Substitutions in an antibody Fv modelled against a DUF2173 protein

The target is a DUF2173 domain-containing protein from Gammaproteobacteria, possibly a single domain of it. The site comprises its N-terminal helix and neighbouring strand and loop residues, with a contribution from near the C terminus.

Target sequence: MNEHILARVPGALAYFVFSAEGQRLSSVTTDAGRLDESTLDLLGHVCVANKAIANMEMRGWEGVSGIAGFYPVESFVFVGVNLSVVAGSSHAFVLDNEGADYETAQRVLSELEN

Starting Fv: VH: QVQLQQSGPELVRPGVSVKISCKGSGYTFTDYSIHWVKQSHAESLEWIGVIDSKDSDANYNQKFKDKATMTVDISSSTAYLELARLTSEDSAIYYCARGAYTPVFLAYWGQGTLVTVSS VL: DIVMTQTPKFLLVSAGDKVTITCKASQSIDRSLTWYQQKPGQSPKLLIYYANRRFTGVPDRFTGSGYGTDFTFTISTVQAEDLAVYFCQQRYSETPTFGGGTKVEIK

In silico complex, binder last:
């Protein structure tokens, strides 16, 4: 039971772990009507795809700019109109924008992944 | 509109078992875990455990793992707490509770079930 | 287990007084702390979550603060209906634990 992980991050509606291919491996949700297992599996694929794009962009940026430090991308956040995703390499939160604490979400993901 | 309705008071002898029910209504039962909490007196609350209403995966407080058994019946939207080999120390009010949509803290509580173990 | 030490155990106050209750955690729990109110004969009621956020319908006189190990719950102007036992609870670890409770009585 990973329900306590949701209680650590203000705004968290769901937490899930995804494979390198973006498949949902495990999850917990307080919003099963919107964030059920199939929806989180789709989000897992989105997370992997976006991180891959971000890494390609930041590797290219280092080559053009000569500024190191952006690559490899450790995590990213989408902030949608009502919902947000905070994703690391294999773990993610879905947050309700009302009351979301993105910094705490990112810190907790870093702890869970390391 | 979310309601957790618990079974009535139990007066039992030492050594027997009791099974308490908690019926959830006003929401999709399988979407939320059910927590159980013991209140021995006005200033003593103890968490017994949590059970996932969909797959019955449970996590128990180590203190209660040999005393308590949690189950669910999806068809009746009911969670159960069974207490084994009762002693006077098990006399208490037992609550079921469910988390809020957000936050994930215990926002909805049953009315409580008084268990009295007569000596 | 994370031990929650709640003080004081008892307060006798007059209507209009400020009530302050503290909880100390045996290790950091960030903001994963709730406050519950339990009036005589009733089930606990969630008041404050994430240390300082009021649950829906909770009056402004109830506030919480803290981060890490030291947390404070305050009733700014206590009213007669606030007679209750108040509990903190941490949800940081797999096994949630409660404070020992604070009974608030009104003269």
């Amino acid at each position: 039971m990973n329900e306590h992980i949701l209680a650590r991050v203000p705004g968290a509606l769901a937490y899930f772990v995804f494979s390198a291919e973006g498949q949902r491996l495990s999850s917990v949700t307080t919003d099963a009507g919107r964030l059920d297992e199939s929806t989180l599996d789709l989000l897992g694929h989105v997370c992997v795809a976006n991180k891959a794009i971000a890494n390609m962009e930041m590797r290219g940026w280092e080559g053009v700019s000569g500024i190191a430090g952006f690559y490899p991308v450790e995590s990213f956040v989408f902030v949608g109109v009502n919902l947000s995703v905070v994703a690391g390499s294999s773990h993610a939160f879905v947050l309700d924008n009302e009351g979301a604490d993105y910094e705490t979400a990112q810190r907790v993901l870093s702890e869970l992944e390391n | 509109q979310v309601q957790l309705q618990q079974s009535g008071p139990e007066l039992v002898r030492p050594g027997v078992s009791v099974k308490i029910s908690c019926k959830g209504s006003g929401y999709t039962f399988t979407d939320y875990s059910i927590h159980w909490v013991k209140q021995s007196h006005a200033e003593s609350l103890e968490w017994i455990g949590v059970i996932d209403s969909k797959d019955s995966d449970a996590n128990y407080n180590q203190k209660f793992k040999d005393k308590a058994t949690m189950t669910v019946d999806i068809s009746s939207s009911t969670a159960y707490l069974e207490l084994a080999r009762l002693t006077s120390e098990d006399s208490a009010i037992y609550y079921c509770a469910r988390g809020a949509y957000t936050p994930v803290f215990l926002a909805y509580w049953g009315q409580g079930t008084l268990v009295t173990v007569s000596s | 287990d994370i031990v929650m030490t709640q003080t004081p155990k008892f307060l006798l106050v007059s209507a209009g007084d400020k009530v302050t209750i503290t909880c100390k955690a045996s290790q950091s729990i960030d903001r994963s702390l709730t406050w519950y109110q339990q009036k005589p004969g009733q089930s606990p009621k969630l008041l404050i979550y994430y240390a300082n956020r009021r649950f829906t319908g909770v009056p402004d006189r109830f506030t919480g603060s803290g981060y890490g190990t030291d947390f404070t719950f305050t009733i700014s102007t206590v009213q007669a209906e606030d007679l209750a036992v108040y509990f903190c609870q941490q949800r940081y670890s797999e096994t949630p634990t409660f404070g020992g409770g604070t009974k608030v009585e009104i003269k």

All structures and binding effects are predictions from modelled interfaces, not measurements. Fv residues carry the prefix H: (heavy) or L: (light) and are numbered sequentially along each chain. Unprefixed residues, including H4 and L6, belong to the target.

Initially, the heavy chain meets M1, E3, L6, A7, L13 and the loop around T30, while the light chain lies along E3 to P10 and reaches G99, D101 and R107. Each candidate is made from and compared with the reference, the best design up to that point.

Candidate 1. H:G99I replaces a CDR-H3 glycine that makes no steady target contact. As a result, predicted affinity increases. The isoleucine packs against E3, as L:R91 now does, and L:Y50 gains a hydrogen bond to the A7 backbone. A branched side chain probably fills empty space and steadies the loop. This candidate becomes the reference.

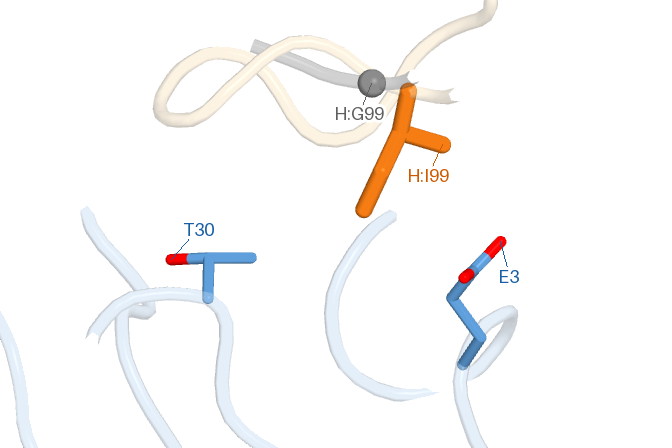
H:G99I near E3 and T30, with the old side chain gray, the new one orange and target residues blue. Only one of the repeated predictions is pictured each time, with dashes for its possible hydrogen bonds; the text follows the consensus of the predictions, so the two can differ.

Candidate 2. H:Y32F removes the hydroxyl from a CDR-H1 tyrosine that grazes T30. The binder bearing it is predicted to perform like the reference, which stands. Phenylalanine stays equally peripheral, although L:Y50 loses its bond to A7. The hydroxyl apparently contributes little here.

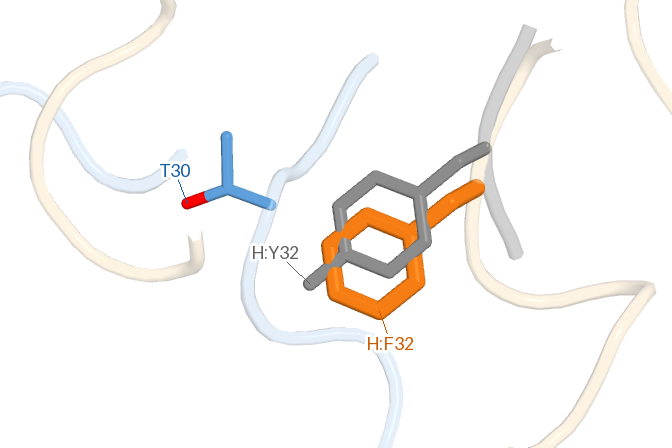
H:Y32F beside T30.

Candidate 3. L:R91N replaces a CDR-L3 arginine that packs against E3 and A7 and forms a salt bridge with E3. With asparagine, the binder is predicted to bind much as before, and the reference is kept. The new residue only brushes H4, A7 and R8, suggesting that the salt bridge is dispensable when a small polar group takes its place.

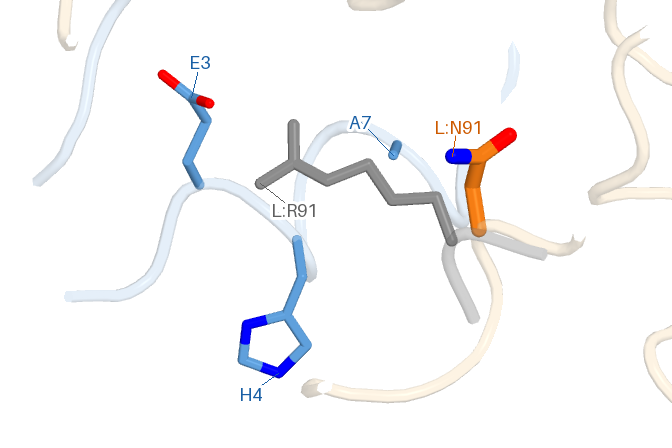
L:R91N with E3, H4 and A7.

Candidate 4. H:S33R/L:R31S alters a CDR-H1 serine lying lightly against M1 and E3, and a CDR-L1 arginine paired with D101. Predicted affinity holds, so neither substitution is adopted. H:R33 forms a salt bridge with E3, L:S31 has no steady contact, and H:I99 and H:V104 pack against T30. One ion pair may simply compensate for the other.

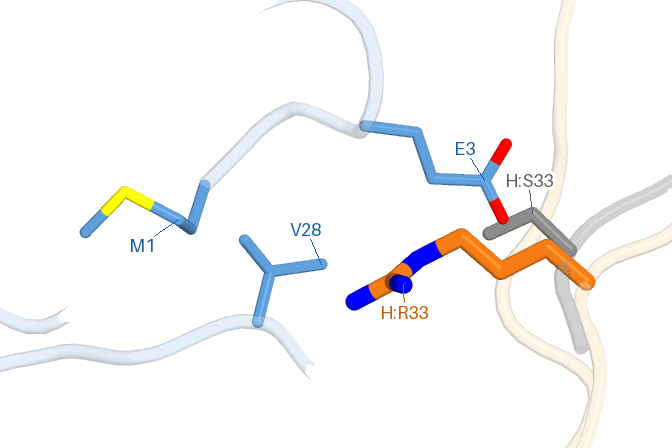
H:S33R with M1, E3 and V28.

Candidate 5. L:Y50M/L:Y92M removes two tyrosines. L:Y50, in CDR-L2, lies over A7, V9 and P10 and hydrogen-bonds to the A7 and V9 backbone; L:Y92, in CDR-L3, packs against and bonds to R8. This binder underperforms the reference in the predictions and is dropped. The methionines retain only packing, against P10 and R8 respectively. Lost ring surface or hydrogen bonding could be responsible, at either position.

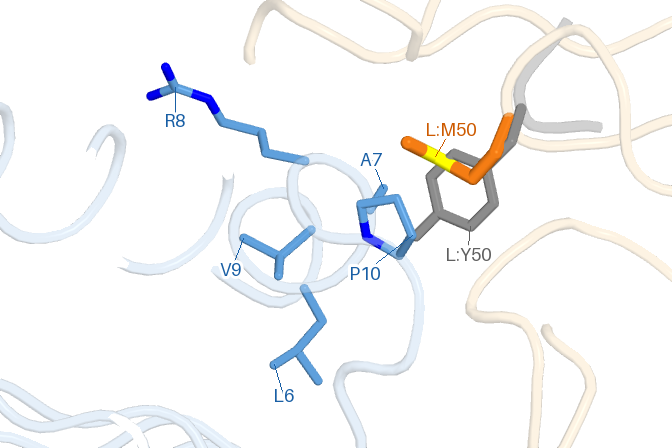
L:Y50M along L6 to P10.

Candidate 6. L:S93H enlarges a CDR-L3 serine in marginal contact with H4. The binder is expected to bind much as before, leaving the reference unchanged. Histidine is just as marginal, while L:Y92 now bonds to R8 through its backbone instead of its side chain. The position seems too peripheral to matter much.

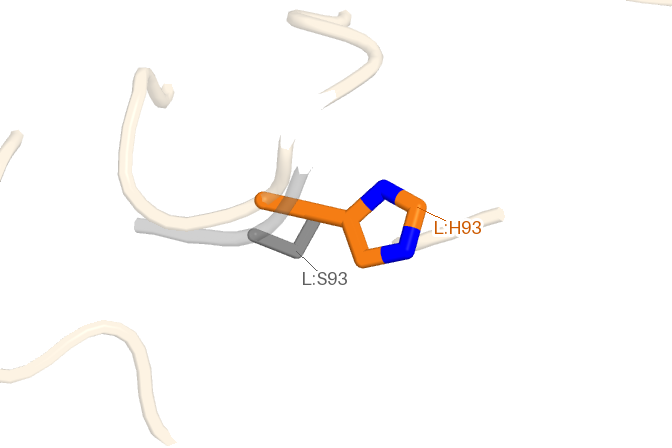
L:S93H, with no target residue near enough to be drawn.

Candidate 7. H:I51V shortens a CDR-H2 residue that scarcely reaches M1. Computed affinity holds, and the reference stays. Valine has the same faint contact, so the missing carbon probably did little at the interface.

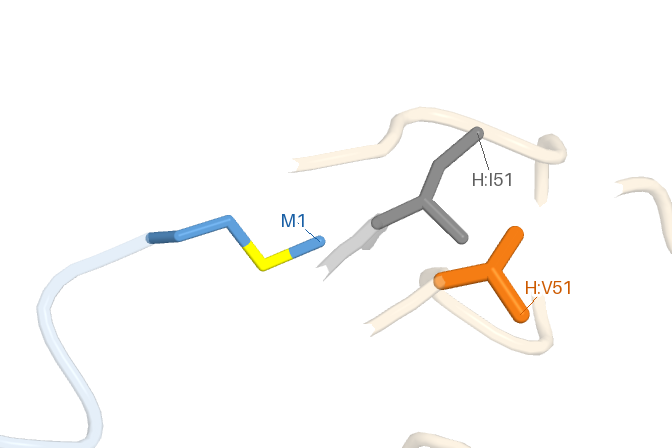
H:I51V near M1.

Candidate 8. H:Y101P replaces a CDR-H3 tyrosine that packs against L13, T30 and D31, bonds to D31, and bonds through its backbone to T30. The resulting binder is modelled to match the reference and is not retained. Proline merely grazes T30, but H:I99 and H:V104 now pack against that residue, perhaps offsetting the loss. Evidently a well-connected residue can be replaceable in the models.

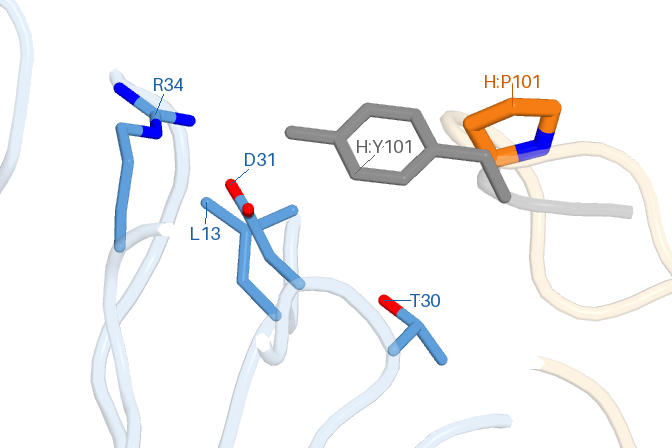
H:Y101P with L13, T30, D31 and R34.

Candidate 9. L:D30E/L:R91D lengthens the CDR-L1 aspartate paired with R107 and reverses the charge of the arginine paired with E3. With both, the binder is predicted to bind far less avidly, and it is discarded. No reliable pose emerges. Repulsion between L:D91 and E3 is plausible, since neutral asparagine is tolerated there, but an effect of L:D30E cannot be excluded.

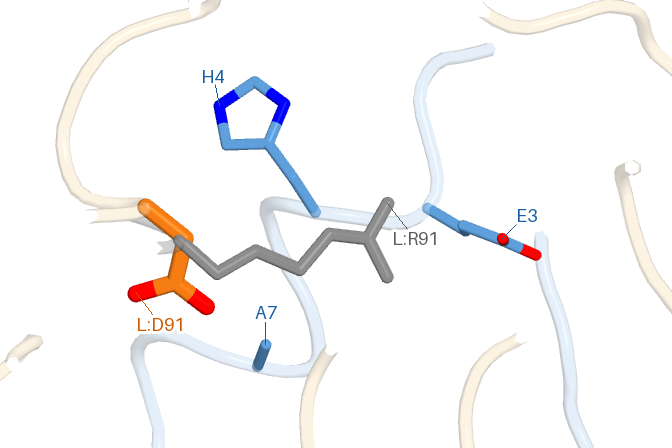
L:R91D with E3, H4 and A7.

Candidate 10. L:Y50W exchanges the tyrosine covering A7, V9 and P10 for a larger aromatic. Predicted affinity is essentially unchanged, and tyrosine stays. Tryptophan forgoes the hydrogen bonds to the target backbone but packs along A7 to P10, now including R8. Broad ring contact seems able to replace those bonds.

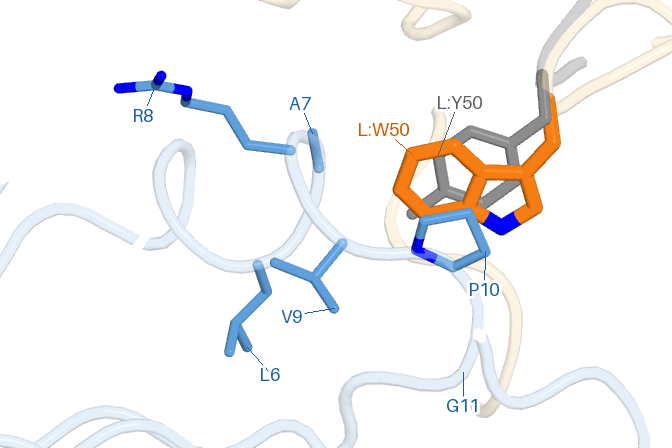
L:Y50W along L6 to G11.

Candidate 11. L:S32W introduces bulk at a CDR-L1 serine that lightly touches A7 and R8. The binder bearing it falls far below the reference in the predictions and is set aside. It has no dependable modelled pose. Most likely the indole cannot fit against the end of the helix; light contact need not mean spare room.

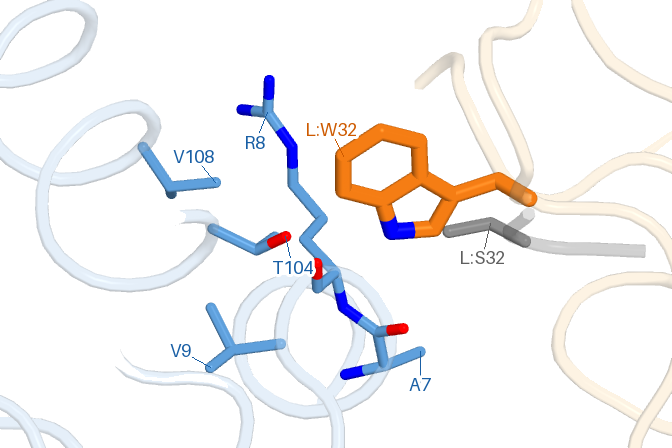
L:S32W with A7, R8, V9, T104 and V108.

Candidate 12. L:R91L puts a hydrophobic residue in place of the arginine that meets E3 and A7. With leucine, the binder is predicted to bind less avidly, so arginine remains. Leucine only skims H4, A7 and R8, and L:Y50 loses its bond to A7. Asparagine also gives up the salt bridge, so the likelier cause is a nonpolar group in polar surroundings.

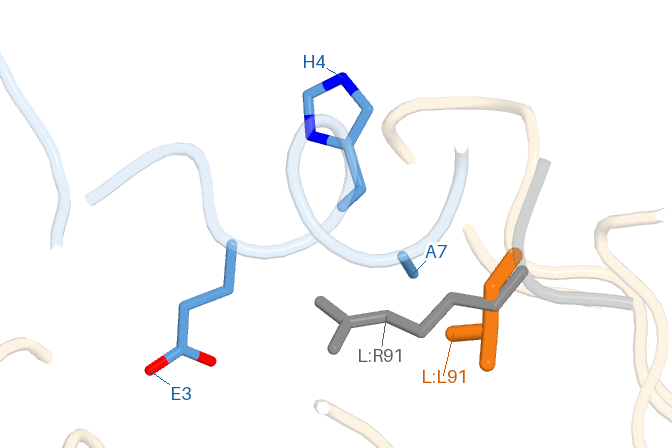
L:R91L with E3, H4 and A7.

Candidate 13. L:R31K/L:R91K converts the arginines paired with D101 and E3 to lysines. Modelled affinity holds, and the reference is unchanged. Both salt bridges persist, L:K91 still packs against E3 and A7, and L:K31 adds contact with P10. Either long, basic side chain appears to serve.

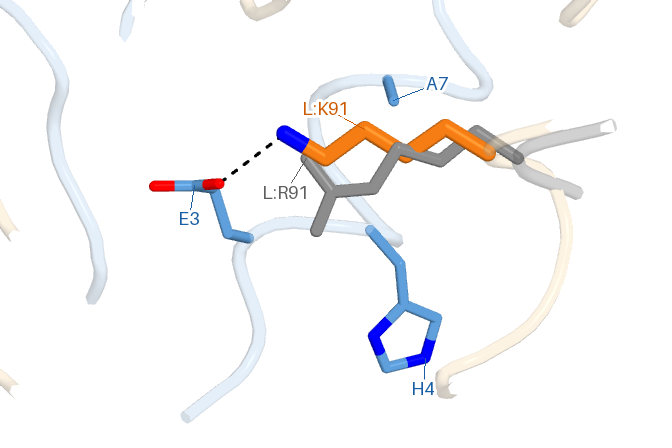
L:R91K with E3, H4 and A7.

Candidate 14. H:T102N/H:P103I changes adjacent CDR-H3 residues, a threonine grazing L13 and a proline without steady contact. This binder is predicted to outperform the reference and replaces it. H:N102 packs against L13 and forms a backbone-to-backbone hydrogen bond with T30, while H:I103 touches T30 lightly. H:Y101 releases T30, H:I99 shifts its packing from E3 to T30, H:V104 reaches E3, and H:D31 meets A32. Removing proline may let the loop settle differently, though the two substitutions are not separated.

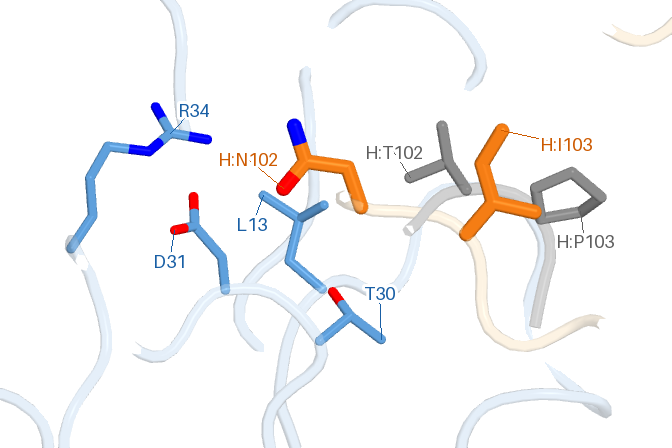
H:T102N/H:P103I with L13, T30, D31 and R34.

Candidate 15. H:D31Y/L:S93G alters the CDR-H1 aspartate resting against A32 and the serine near H4. The binder is expected to bind about as before, and neither is carried forward. H:Y31 covers A32 and G33, and L:G93 remains marginal, but H:Y32 and H:N102 lose their bonds to the T30 backbone. The gains and losses may cancel.

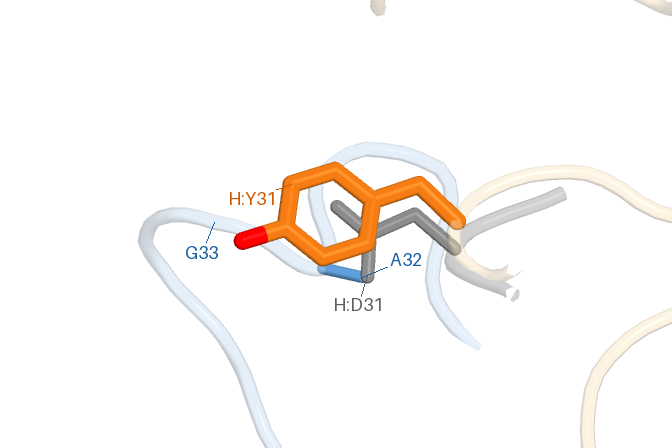
H:D31Y with A32 and G33.

Candidate 16. H:I99G/H:I103P restores the original residues in place of the isoleucines that pack against and graze T30, respectively. As a result, predicted affinity drops sharply, and the reference stands. Neither restored residue makes steady contact. H:Y32 and H:N102 lose their bonds to T30, although H:Y101 gains bonds to T30 and R34. Candidate 1 implicates the glycine, and proline may add to the loss.

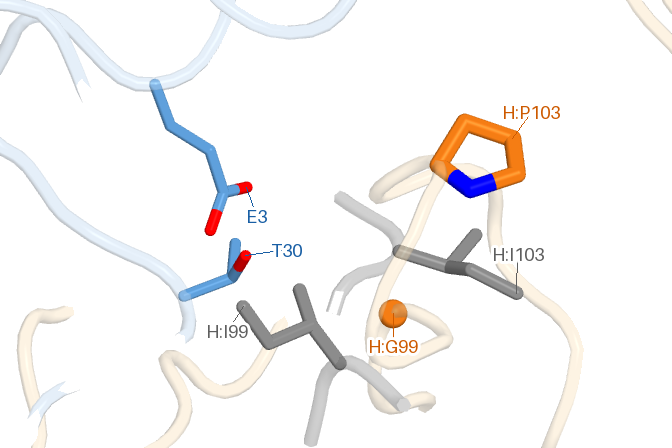
H:I99G/H:I103P with E3 and T30.

Candidate 17. H:I99T/H:Y101F changes the isoleucine against T30 and the tyrosine that packs against and bonds to D31. The binder bearing both performs like the reference in the models and is not adopted. H:T99 just reaches E3, H:F101 keeps only the packing against D31, and H:S33 gains a bond to E3. Threonine, also β-branched, may preserve the loop shape, and the tyrosine hydroxyl seems unnecessary.

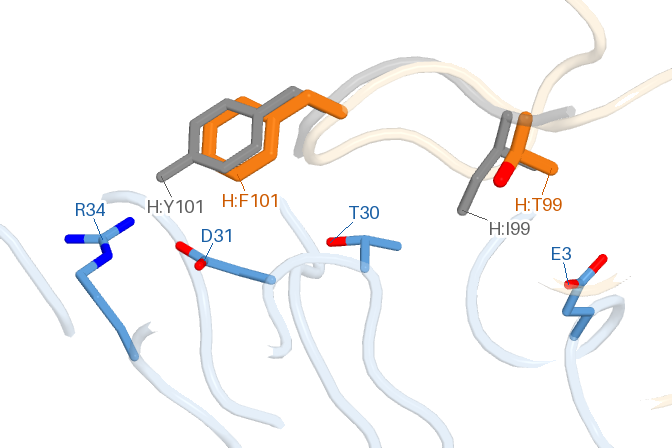
H:I99T/H:Y101F with E3, T30, D31 and R34.

Candidate 18. H:Y101K/H:I103P replaces the tyrosine at D31 and the isoleucine beside T30. With these, the binder is predicted to bind less avidly, and the reference is retained. H:K101 forms a salt bridge with D31 and a backbone bond to T30, but H:P103 makes no steady contact and H:N102 loses its T30 bond, as in candidate 16. Because H:101 tolerates other replacements, proline at H:103 is the likelier, though unproven, cause.

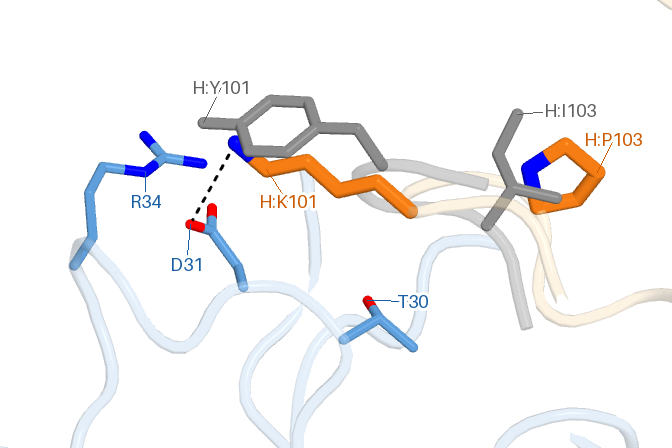
H:Y101K/H:I103P with T30, D31 and R34.

The best design is candidate 14, carrying H:G99I/H:T102N/H:P103I. It is predicted to bind far better than the starting Fv, with a moderately confident interface.

Final Fv: VH: QVQLQQSGPELVRPGVSVKISCKGSGYTFTDYSIHWVKQSHAESLEWIGVIDSKDSDANYNQKFKDKATMTVDISSSTAYLELARLTSEDSAIYYCARIAYNIVFLAYWGQGTLVTVSS VL: DIVMTQTPKFLLVSAGDKVTITCKASQSIDRSLTWYQQKPGQSPKLLIYYANRRFTGVPDRFTGSGYGTDFTFTISTVQAEDLAVYFCQQRYSETPTFGGGTKVEIK

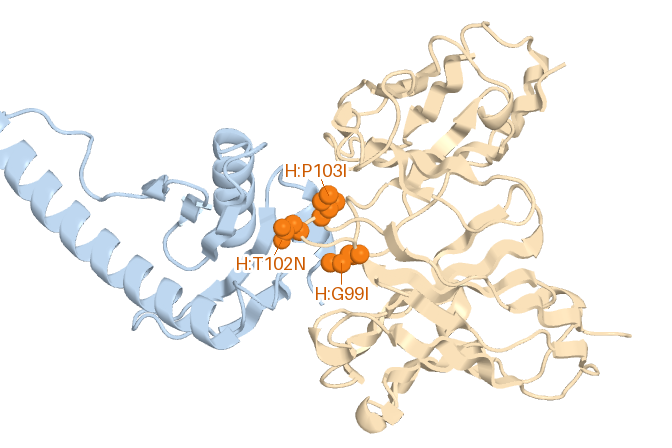
The final complex, with the target pale blue, the binder pale orange and side chains differing from the start as orange spheres.

The predictions favor a CDR-H3 fitted between the N-terminal helix and T30. This means a β-branched residue at H:99, and asparagine and isoleucine together at H:102 and H:103, with H:N102 against L13 and bonded to the T30 backbone. H:101 is permissive. The hydrophobic H:V104 and H:F105 cover A7, H:H35 bonds to E3 and L:D30 pairs with R107, although none of these is tested alone.

On the light chain, the models favor an aromatic at L:50 over A7 to P10, a small residue at L:32, and a basic or neutral polar residue at L:91 near E3, with L:Y92 retained against R8. They disfavor glycine at H:99, tryptophan at L:32, leucine at L:91 and paired methionines at L:50 and L:92. On evidence from combined substitutions only, proline at H:103 and aspartate at L:91 are also best avoided.